The binder covers a patch of the putative lumazine-binding protein from Bordetella trematum made of helices, neighbouring loops and a few strand residues, where hydrophobic side chains lie among charged ones. Structures and effects on binding are all computed, not measured, and may be mistaken.

The target sequence: MNAHTQDFSDICDVLQHYFDGLYHGDLTRLAQVFHPQAVYATAVPHEPLILHMEAYFEIVKNRCSPAFKNEARIDEVLSIERVGPVTALAKVRCAIADKRFVDLLSLIRAGGRWQIMAKVFHYELEGGTVA

The starting antibody Fv: VH: EVQLQESGPSLVKPSQTLSLTCSVTGDSISLFGWSWIRKFPGNKLEYMGYILGESITNYHPSLKSRISITRDTSKNQYYLQLNSVTTEDTATYYCASVSGEVWGAGTTVTVSS VL: DIVLTQSPATLSVTPGDSVSLSCRASQSVGDNLHWYQQKSHESPRLLIKYTSTRVSGIPSRFSGSGSGTDFTLSINSVETEDFGMYFCQQSYRNKHTFGGGTKLEIK

Predicted starting complex, target first:
């Protein structure tokens, strides 16, 4: 079934662009893998932060990227679950500064490509400090 | 499928403002960013800048003092304004998705007195 | 600013030849290097994104390679439809620039 193998490879490519986009603060790379109507959400540490993509991209634009600070990468795909032909969930790990993220990335396939529709995440501070 | 179409004047006088419109039609819901690129006589391309969403812009440094890229989401259009043009701004102007996968046909603008 | 230098400026070949077009960046751009084709009276067409990823619908005779500062577009067995201009473009750190182009022409 070449279609299933191709979809898995395509999702992995999306995740690689996601990791590289975050590491370098690369907005145009992130714009290619995020759906424009995607949601960024977390409730860490205590209050929900829910953003649409423009507000999220402003955060990425305005911060000093991990690449500029020569930070070590810890990018990891923990799991990918497909749900039918056009829906998937990826669980991934990455780091920015002292934050260690686990992201739940919901993906949809539309217009011949996979895009992230929701980024919902948890983070902990390096060394186990409560945030 | 997504289609882009440039529109605007084909002749502009020096010192005036060049204003172009890119109209986006078709299934564009999955696209977030839009660019303007121009081709000079002599087959040189220049990436003029892009807009992501409604307000996140980035411009070529040589144009930053006189370029503006804006968007009207309700009309599904985005715009180029280039102030204080000279004959050196004579070019074919293209709109494209920021990924570079979808392009308009281009519109040729001559700057001449 | 990152300058992209393409060489050669003109490459004259016979259909069936295999060719390589060079793009050199003044500083590292990682894998953020893309290749476009532009034929006379047409819009640019993206061939390769992020160094080596062929865009859907692009013939397999086109391939890209390289990293950092040195990049190559390879065309295996040039066809008559391939003649025209080829541009590299970088997108590192949200800055986008084009190279000066290589003209691929019939010998």
């Amino acid at each position: 079934m070449n279609a299933h193998t191709q979809d898995f490879s395509d999702i992995c490519d999306v995740l690689q662009h996601y990791f590289d986009g975050l590491y370098h603060g690369d907005l145009t790379r992130l714009a290619q893998v995020f759906h424009p109507q995607a949601v960024y959400a977390t409730a860490v540490p205590h209050e929900p932060l829910i953003l649409h993509m423009e507000a999220y991209f402003e955060i990425v634009k305005n911060r000093c990227s991990p690449a500029f600070k020569n930070e070590a990468r810890i990018d990891e795909v923990l799991s990918i679950e497909r749900v039918g032909p056009v829906t998937a969930l990826a669980k991934v790990r990455c780091a920015i500064a002292d934050k260690r993220f686990v992201d739940l990335l919901s993906l949809i396939r539309a217009g011949g490509r996979w895009q992230i529709m929701a980024k919902v995440f948890h983070y902990e501070l390096e060394g186990g400090t409560v945030a | 499928e997504v289609q882009l179409q440039e529109s605007g004047p084909s002749l502009v006088k020096p010192s005036q403002t060049l204003s172009l419109t890119c109209s986006v039609t078709g299934d564009s819901i999955s696209l977030f960013g839009w660019s303007w690129i121009r081709k000079f006589p002599g087959n040189k391309l220049e990436y003029m800048g892009y807009i992501l969403g409604e307000s996140i812009t980035n411009y070529h440094p040589s144009l930053k003092s006189r370029i503006s890229i804006t968007r009207d989401t309700s009309k599904n259009q985005y715009y180029l304004q280039l102030n204080s043009v000279t004959t050196e701004d004579t070019a074919t102007y293209y709109c494209a998705s920021v990924s570079g996968e979808v392009w308009g046909a281009g519109t040729t603008v001559t700057v001449s007195s | 600013d990152i300058v992209l230098t393409q060489s050669p400026a003109t490459l004259s070949v016979t259909p069936g030849d295999s060719v390589s077009l060079s793009c050199r960046a003044s500083q590292s751009v990682g894998d953020n290097l893309h290749w476009y084709q532009q034929k006379s009276h047409e819009s640019p067409r993206l061939l390769i994104k992020y160094t080596s990823t062929r865009v859907s619908g692009i013939p397999s005779r086109f391939s890209g390679s390289g990293s950092g500062t040195d990049f190559t577009l390879s065309i295996n067995s040039v066809e008559t439809e391939d003649f025209g201009m080829y541009f590299c473009q970088q997108s590192y750190r949200n800055k986008h620039t084009f190279g000066g182009g290589t003209k691929l022409e019939i010998k």

H: and L: mark the binder's heavy and light chains, each numbered sequentially. Residues without a prefix are the target's.

Do valine in place of H:Ile29, tryptophan in place of H:Ser30, tyrosine in place of H:Phe32 and methionine in place of H:Leu52 do anything to binding? In CDR-H1, H:Ile29 touches Gln37, the H:Ser30 backbone hydrogen-bonds to Arg113 and Gln115, and H:Phe32 lies against Ala31, Pro36, Met53 and Phe57. In CDR-H2, H:Leu52 meets Leu27 and Phe57.

Yes, they are predicted to weaken it, so the starting design remains the running best. The tyrosine bonds to the Glu54 backbone and the methionine reaches Ala31, but the Gln37 contact and the backbone bond to Arg113 go, and H:Tyr50 leaves Thr28. The losses may outweigh the gains.

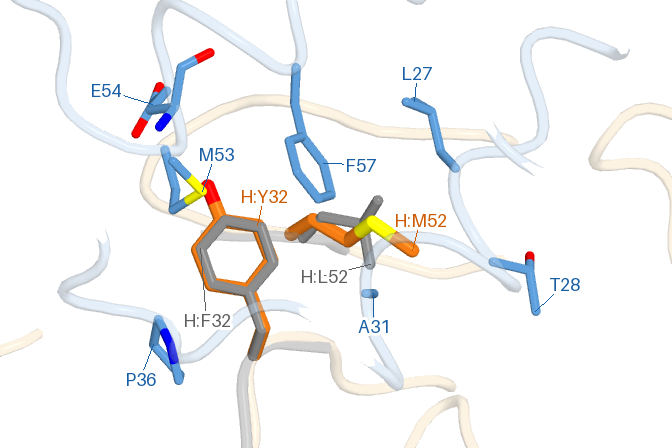
Tyrosine at H:32 and methionine at H:52 near Leu27, Ala31 and Phe57, with old side chains gray, new ones orange and target residues blue. Throughout, dashed lines are the polar contacts of just the one model drawn; the discussion ignores those that don't recur across predictions.

Does binding get better or worse with isoleucine in place of H:Leu31, which grazes Pro36 and Arg113, and lysine in place of L:Arg93, which grazes Phe68?

Better, the model suggests, and this becomes the running best. The isoleucine grazes the same residues and the lysine has no lasting contact, so the contacts leave the gain unexplained.

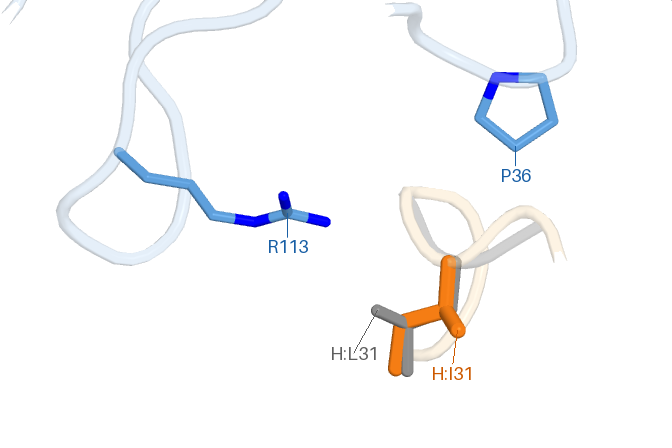
Isoleucine at H:31 beside Pro36 and Arg113.

Should I prioritize methionine in place of H:Ile31 with tryptophan in place of L:Asp31? The isoleucine is peripheral, while the CDR-L1 aspartate forms a salt bridge with Arg29 and sits near the like-charged Asp20.

No, predicted binding falls sharply, and no reliable pose emerges. Trading a charge partner of Arg29 for a bulky ring is a plausible cause.

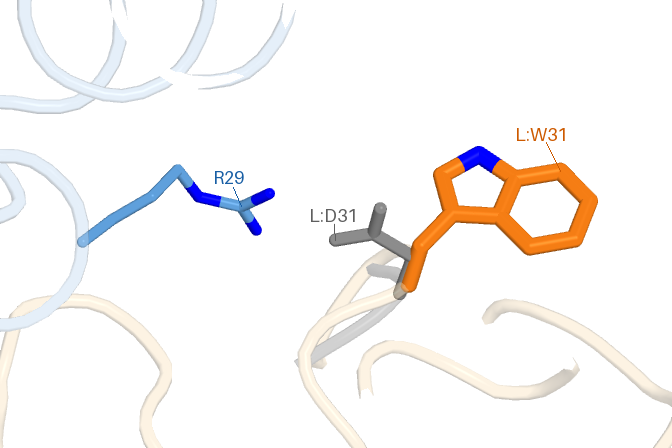
Tryptophan at L:31 near Arg29, overlaid on the earlier pose.

Does leucine in place of H:Ser99, which touches Gln32 from CDR-H3, do anything alongside tryptophan in place of L:Asp31, the partner of Arg29?

Yes, the pair greatly weakens modelled binding, leaving the placement uncertain. Suspicion falls on the tryptophan, shared with the previous trial, though it is never tested alone.

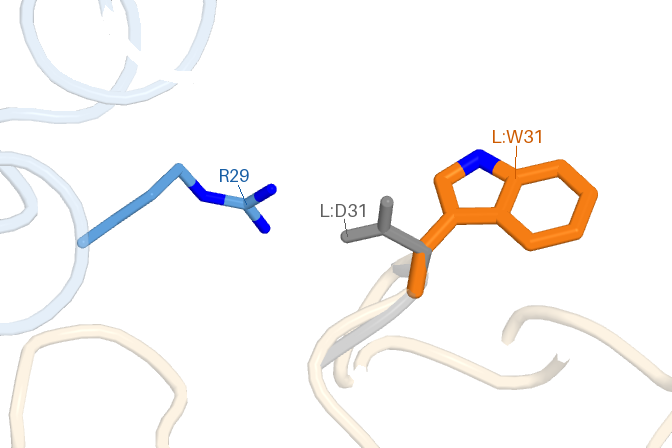
Tryptophan at L:31 and the target's Arg29, overlaid on the earlier pose.

Is binding better or worse with tyrosine in place of H:Ile31, at the rim by Pro36, and glycine in place of H:Phe32, whose ring covers Ala31, Pro36, Met53 and Phe57?

Much worse, by prediction, with no dependable pose. Glycine probably leaves that hydrophobic patch unfilled and loosens the loop.

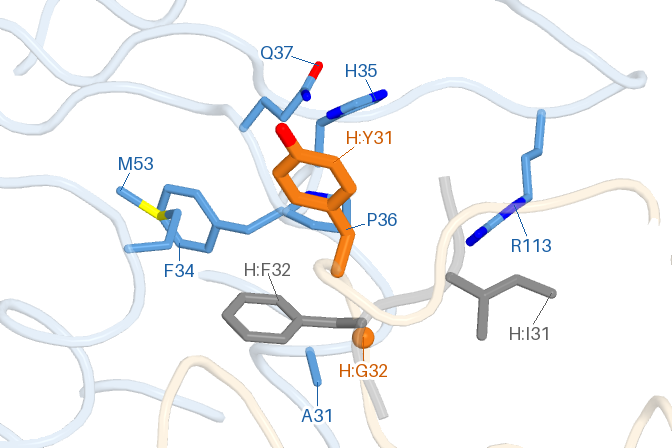
Glycine at H:32 and tyrosine at H:31 near Ala31, Pro36 and Met53, overlaid on the earlier pose.

Should I favor valine in place of H:Tyr50, serine in place of L:Asp31 and lysine in place of L:Tyr50? H:Tyr50 rests on Thr28 and L:Asp31 pairs with Arg29. L:Tyr50, in CDR-L2, lies against His17, Arg29 and Gln32, hydrogen-bonding to the last.

No, computed binding drops steeply. The binder lands elsewhere, with the valine on Phe8, the serine grazing Arg73 and the lysine forming a salt bridge with Asp75. Too little may remain to hold the original site.

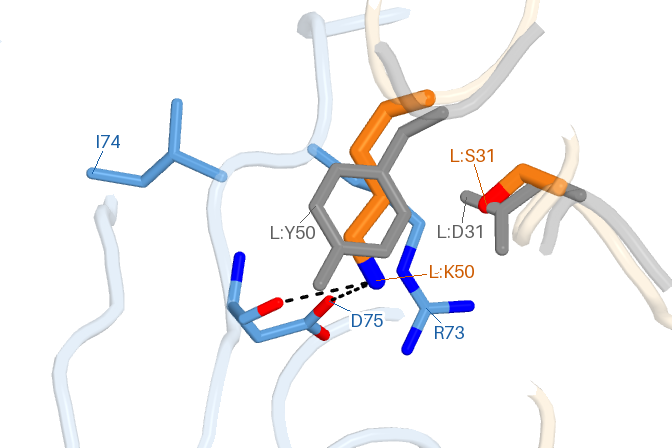
Lysine at L:50 and serine at L:31 with Arg73, Ile74 and Asp75, the binders superimposed.

What happens with lysine in place of H:Tyr50, asparagine in place of L:Asp31, alanine in place of L:Asn32 and phenylalanine in place of L:Tyr50? The first original touches Thr28 and the others surround Arg29, with L:Asn32 hydrogen-bonding to it.

Predicted binding weakens greatly, and no pose is convincing. Removing a charge, an amide and a hydroxyl together probably strips polar support from around Arg29 and Gln32.

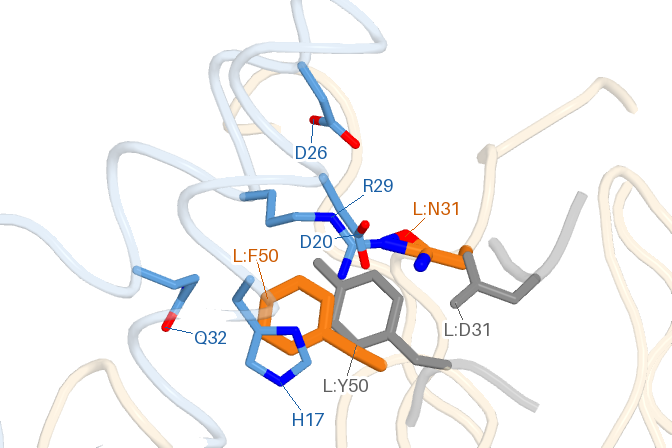
Phenylalanine at L:50 and asparagine at L:31 near His17, Arg29 and Gln32.

Can you tell me how binding fares with phenylalanine in place of H:Leu52, which contacts Leu27 and Phe57, and proline in place of L:Asn32, which bonds to Arg29?

Far worse, in the model. The pose shifts, the new ring meets Ala31, Phe34, Pro36 and Phe57, and H:Ile31 takes over the backbone bonds of H:Ser30. The proline merely brushes Asp26. The ring may crowd its neighbours, and proline cannot replace the lost hydrogen bond.

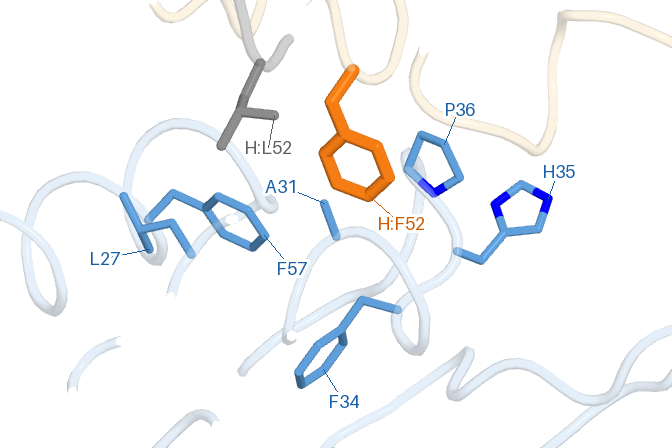
Phenylalanine at H:52 among Ala31, Phe34, Pro36 and Phe57.

Is it worth making lysine in place of H:Tyr50, phenylalanine in place of both H:Leu52 and L:Tyr50, and leucine in place of L:Lys93? The first three originals touch Thr28, Leu27 and Arg29 respectively, among others, while L:Lys93 has no regular partner.

No, expected binding falls a long way, without a trustworthy pose. Three of these changes appeared in earlier weakened variants, so blame cannot be assigned.

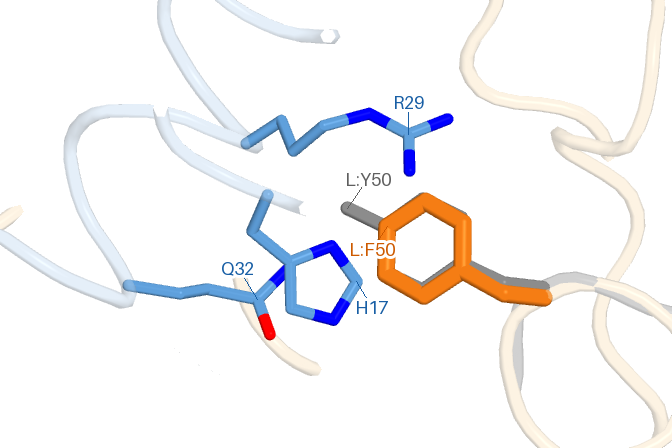
Phenylalanine at L:50 near His17, Arg29 and Gln32, overlaid on the earlier pose.

Do valine in place of H:Ile29, asparagine in place of L:Asp31 and arginine in place of L:Tyr50 matter? The originals hold Gln37, the Arg29 salt bridge, and His17, Arg29 and Gln32, in that order.

Yes, they are predicted to weaken binding severely. The valine only skims the target, the asparagine hydrogen-bonds to Arg29, and the arginine bonds to His17 and Gln32. Those bonds may not make up for losing both a negative charge and an aromatic face beside Arg29.

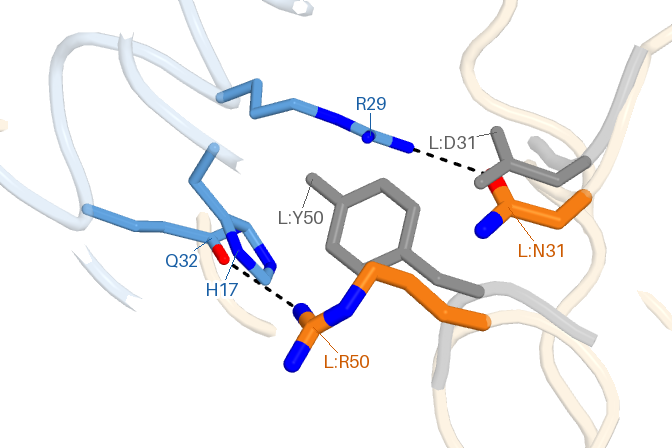
Arginine at L:50 and asparagine at L:31 with His17, Arg29 and Gln32.

Does binding rise or fall with tryptophan in place of the peripheral H:Ile31, serine in place of H:Val98, which touches Thr28, and threonine in place of L:Tyr50, which spans His17, Arg29 and Gln32?

It is predicted to fall heavily, with no settled pose. Serine and threonine are probably too small to preserve the packing.

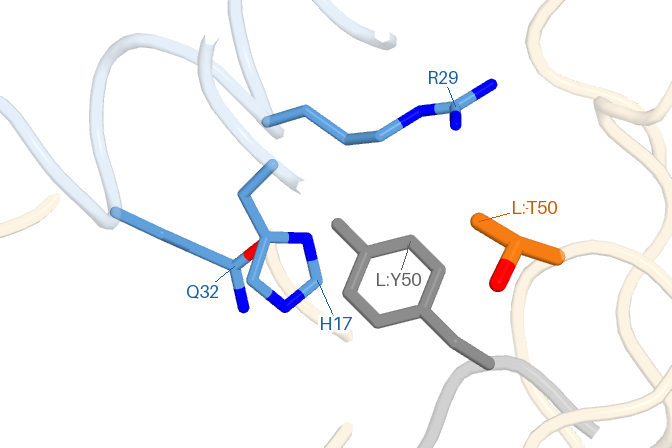
Threonine at L:50 near His17, Arg29 and Gln32.

Should I prioritize leucine in place of H:Phe32, tryptophan in place of H:Glu54, aspartate in place of L:Asn94 and threonine in place of L:His96? H:Phe32 fills the hydrophobic patch and the H:Glu54 backbone bonds to the target's Glu54. In CDR-L3, L:Asn94 bonds to the Gly25 and Leu27 backbones, and L:His96 touches Thr28.

No, modelled binding is far poorer and the pose unresolved. Losing two rings at the interface may be responsible.

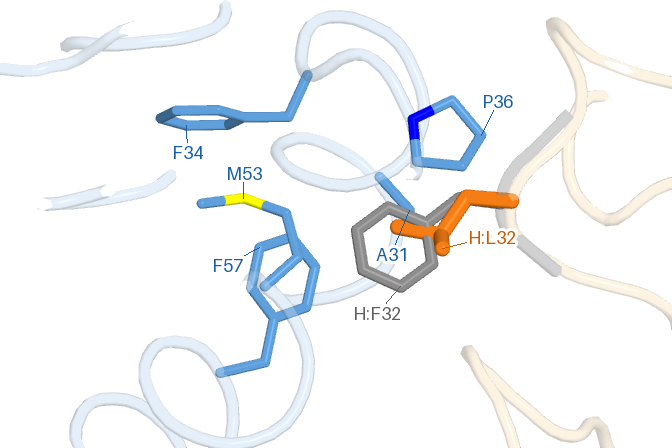
Leucine at H:32 near Ala31, Pro36, Met53 and Phe57.

Is there any effect from histidine in place of H:Ser30, valine in place of H:Phe32, leucine in place of L:Tyr50 and tyrosine in place of L:Lys93? The serine bonds to Arg113 and Gln115, the two rings lie on Phe57 and Arg29 respectively, and the lysine is free.

Yes, a large predicted loss, with no credible pose. Aliphatic side chains probably cannot cover what the two flat rings do.

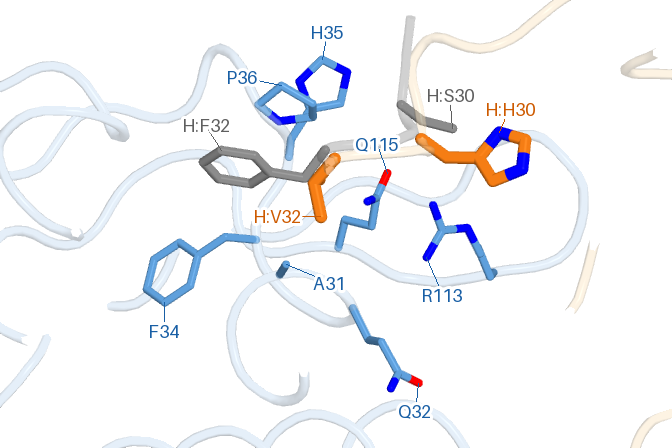
Valine at H:32 and histidine at H:30 near Pro36, Arg113 and Gln115, overlaid on the earlier pose.

Does binding get better or worse with serine in place of H:Ile29, asparagine in place of H:Ser30, arginine in place of H:Ser55 and phenylalanine in place of L:His96? The first touches Gln37, the second bonds to Arg113 and Gln115, the third to Glu54, and the fourth rests on Thr28.

Better, by prediction, and this is the new running best. The arginine forms a salt bridge with Glu54 and the phenylalanine stays on Thr28. The serine only grazes His35 and Pro36, the asparagine keeps just the Gln115 bond, and L:Asn94 loses its contacts. The charge pairing may help, but no change is isolated.

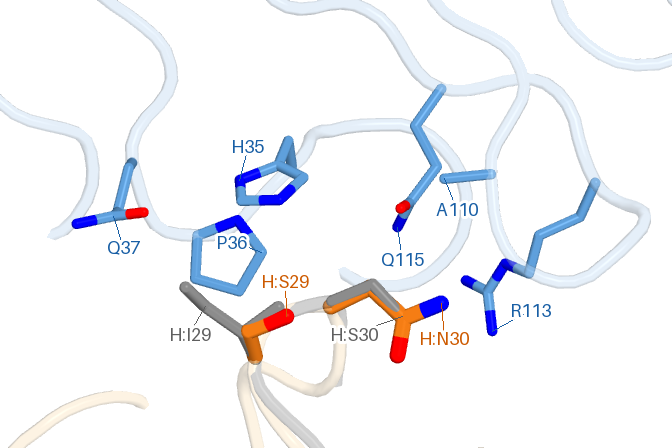
Asparagine at H:30 and serine at H:29 near His35, Pro36, Arg113 and Gln115.

Should I pursue lysine in place of H:Gly53, which brushes Glu54, with arginine in place of H:Ser99, which touches Gln32?

No, computed binding drops sharply and no firm pose is found. The CDR-H2 turn may need glycine's flexibility, or the arginine may be repelled by Arg113.

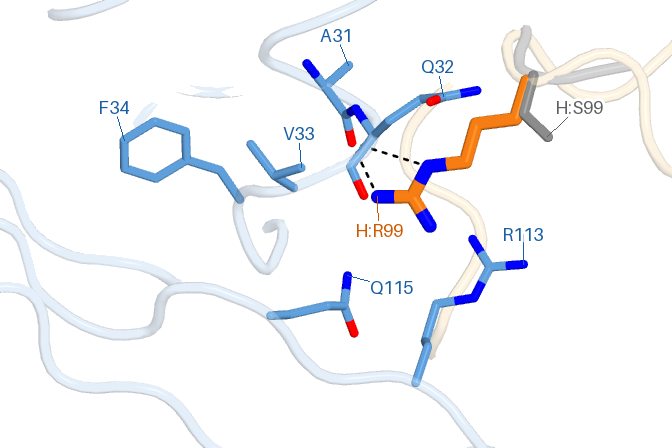
Arginine at H:99 near Gln32, Arg113 and Gln115.

Do isoleucine in place of H:Leu52, glutamate in place of H:Arg55 and tyrosine in place of L:Phe96 alter binding? The leucine contacts Leu27 and Phe57, the arginine pairs with Glu54, and the phenylalanine touches Thr28.

Yes, they are expected to weaken it. The isoleucine adds a contact with Thr28 and the tyrosine a hydrogen bond to it, but the glutamate sets a negative charge beside Glu54. Repulsion replacing attraction is the likeliest reason.

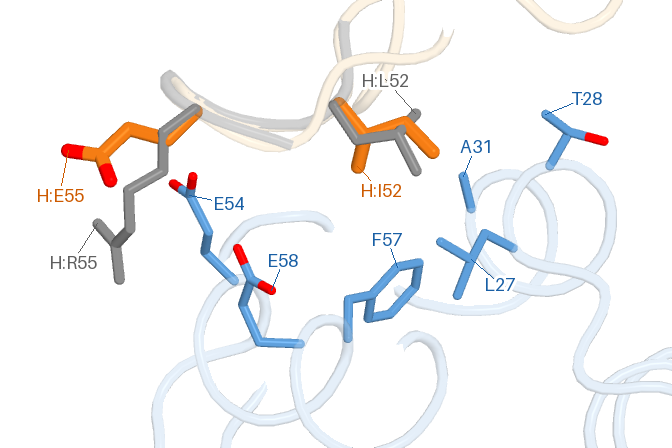
Isoleucine at H:52 and glutamate at H:55 near Leu27, Glu54 and Phe57.

Is binding better or worse with threonine in place of H:Asn30, whose backbone bonds to Gln115, leucine in place of H:Ser99, which touches Gln32, and asparagine in place of L:Gly30, which has no stable contact?

Better, the model says, making this the running best. The threonine touches Ala110 and restores the backbone bond to Arg113, while H:Ser29 gains one to His35, suggesting a better-seated CDR-H1. The leucine rests on Gln32, the asparagine grazes His24, and L:Tyr50 loses its hydrogen bond to Gln32. Leucine's presence here further implicates the tryptophan it accompanied earlier.

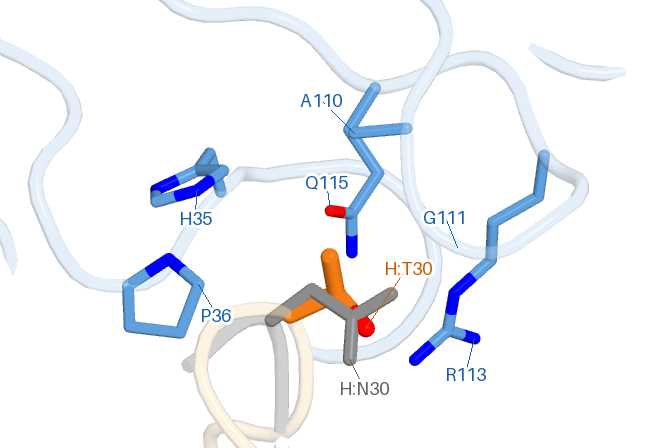
Threonine at H:30 near Ala110, Arg113 and Gln115.

Which design is best overall? This last one, with a confident modelled interface and far better predicted binding than the start. It carries H:Ser29, H:Thr30, H:Ile31, H:Arg55, H:Leu99, L:Asn30, L:Lys93 and L:Phe96.

Its sequence: VH: EVQLQESGPSLVKPSQTLSLTCSVTGDSSTIFGWSWIRKFPGNKLEYMGYILGERITNYHPSLKSRISITRDTSKNQYYLQLNSVTTEDTATYYCASVLGEVWGAGTTVTVSS VL: DIVLTQSPATLSVTPGDSVSLSCRASQSVNDNLHWYQQKSHESPRLLIKYTSTRVSGIPSRFSGSGSGTDFTLSINSVETEDFGMYFCQQSYKNKFTFGGGTKLEIK

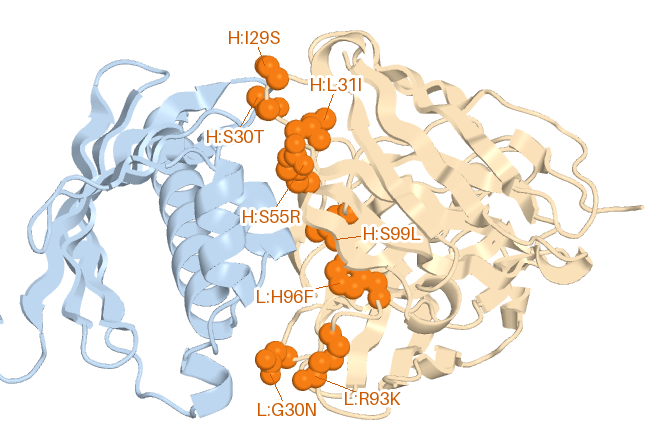
The final complex, target pale blue and binder pale orange, with side chains that differ from the start as orange spheres.

What does this target want from a binder? Although changes always come in groups, the predictions favor hydrophobic cover around Phe57, with phenylalanine at H:32, leucine at H:52 and isoleucine at H:56. Around Thr28 they favor H:Tyr50, H:Val98 and a ring at L:96. Arg29 is best served by the charge of L:Asp31, the amide of L:Asn32 and the aromatic face of L:Tyr50.

At the edges, they favor a compact polar residue at H:30 whose backbone reaches Arg113 and Gln115, with H:Glu101 pairing with Arg113. Arginine suits H:55, although the final model keeps only its backbone bond to Glu54. The predictions argue against an acid there, against shrinking H:Phe32 or enlarging H:Leu52, and against replacing the residues around Arg29, even for new hydrogen bonds.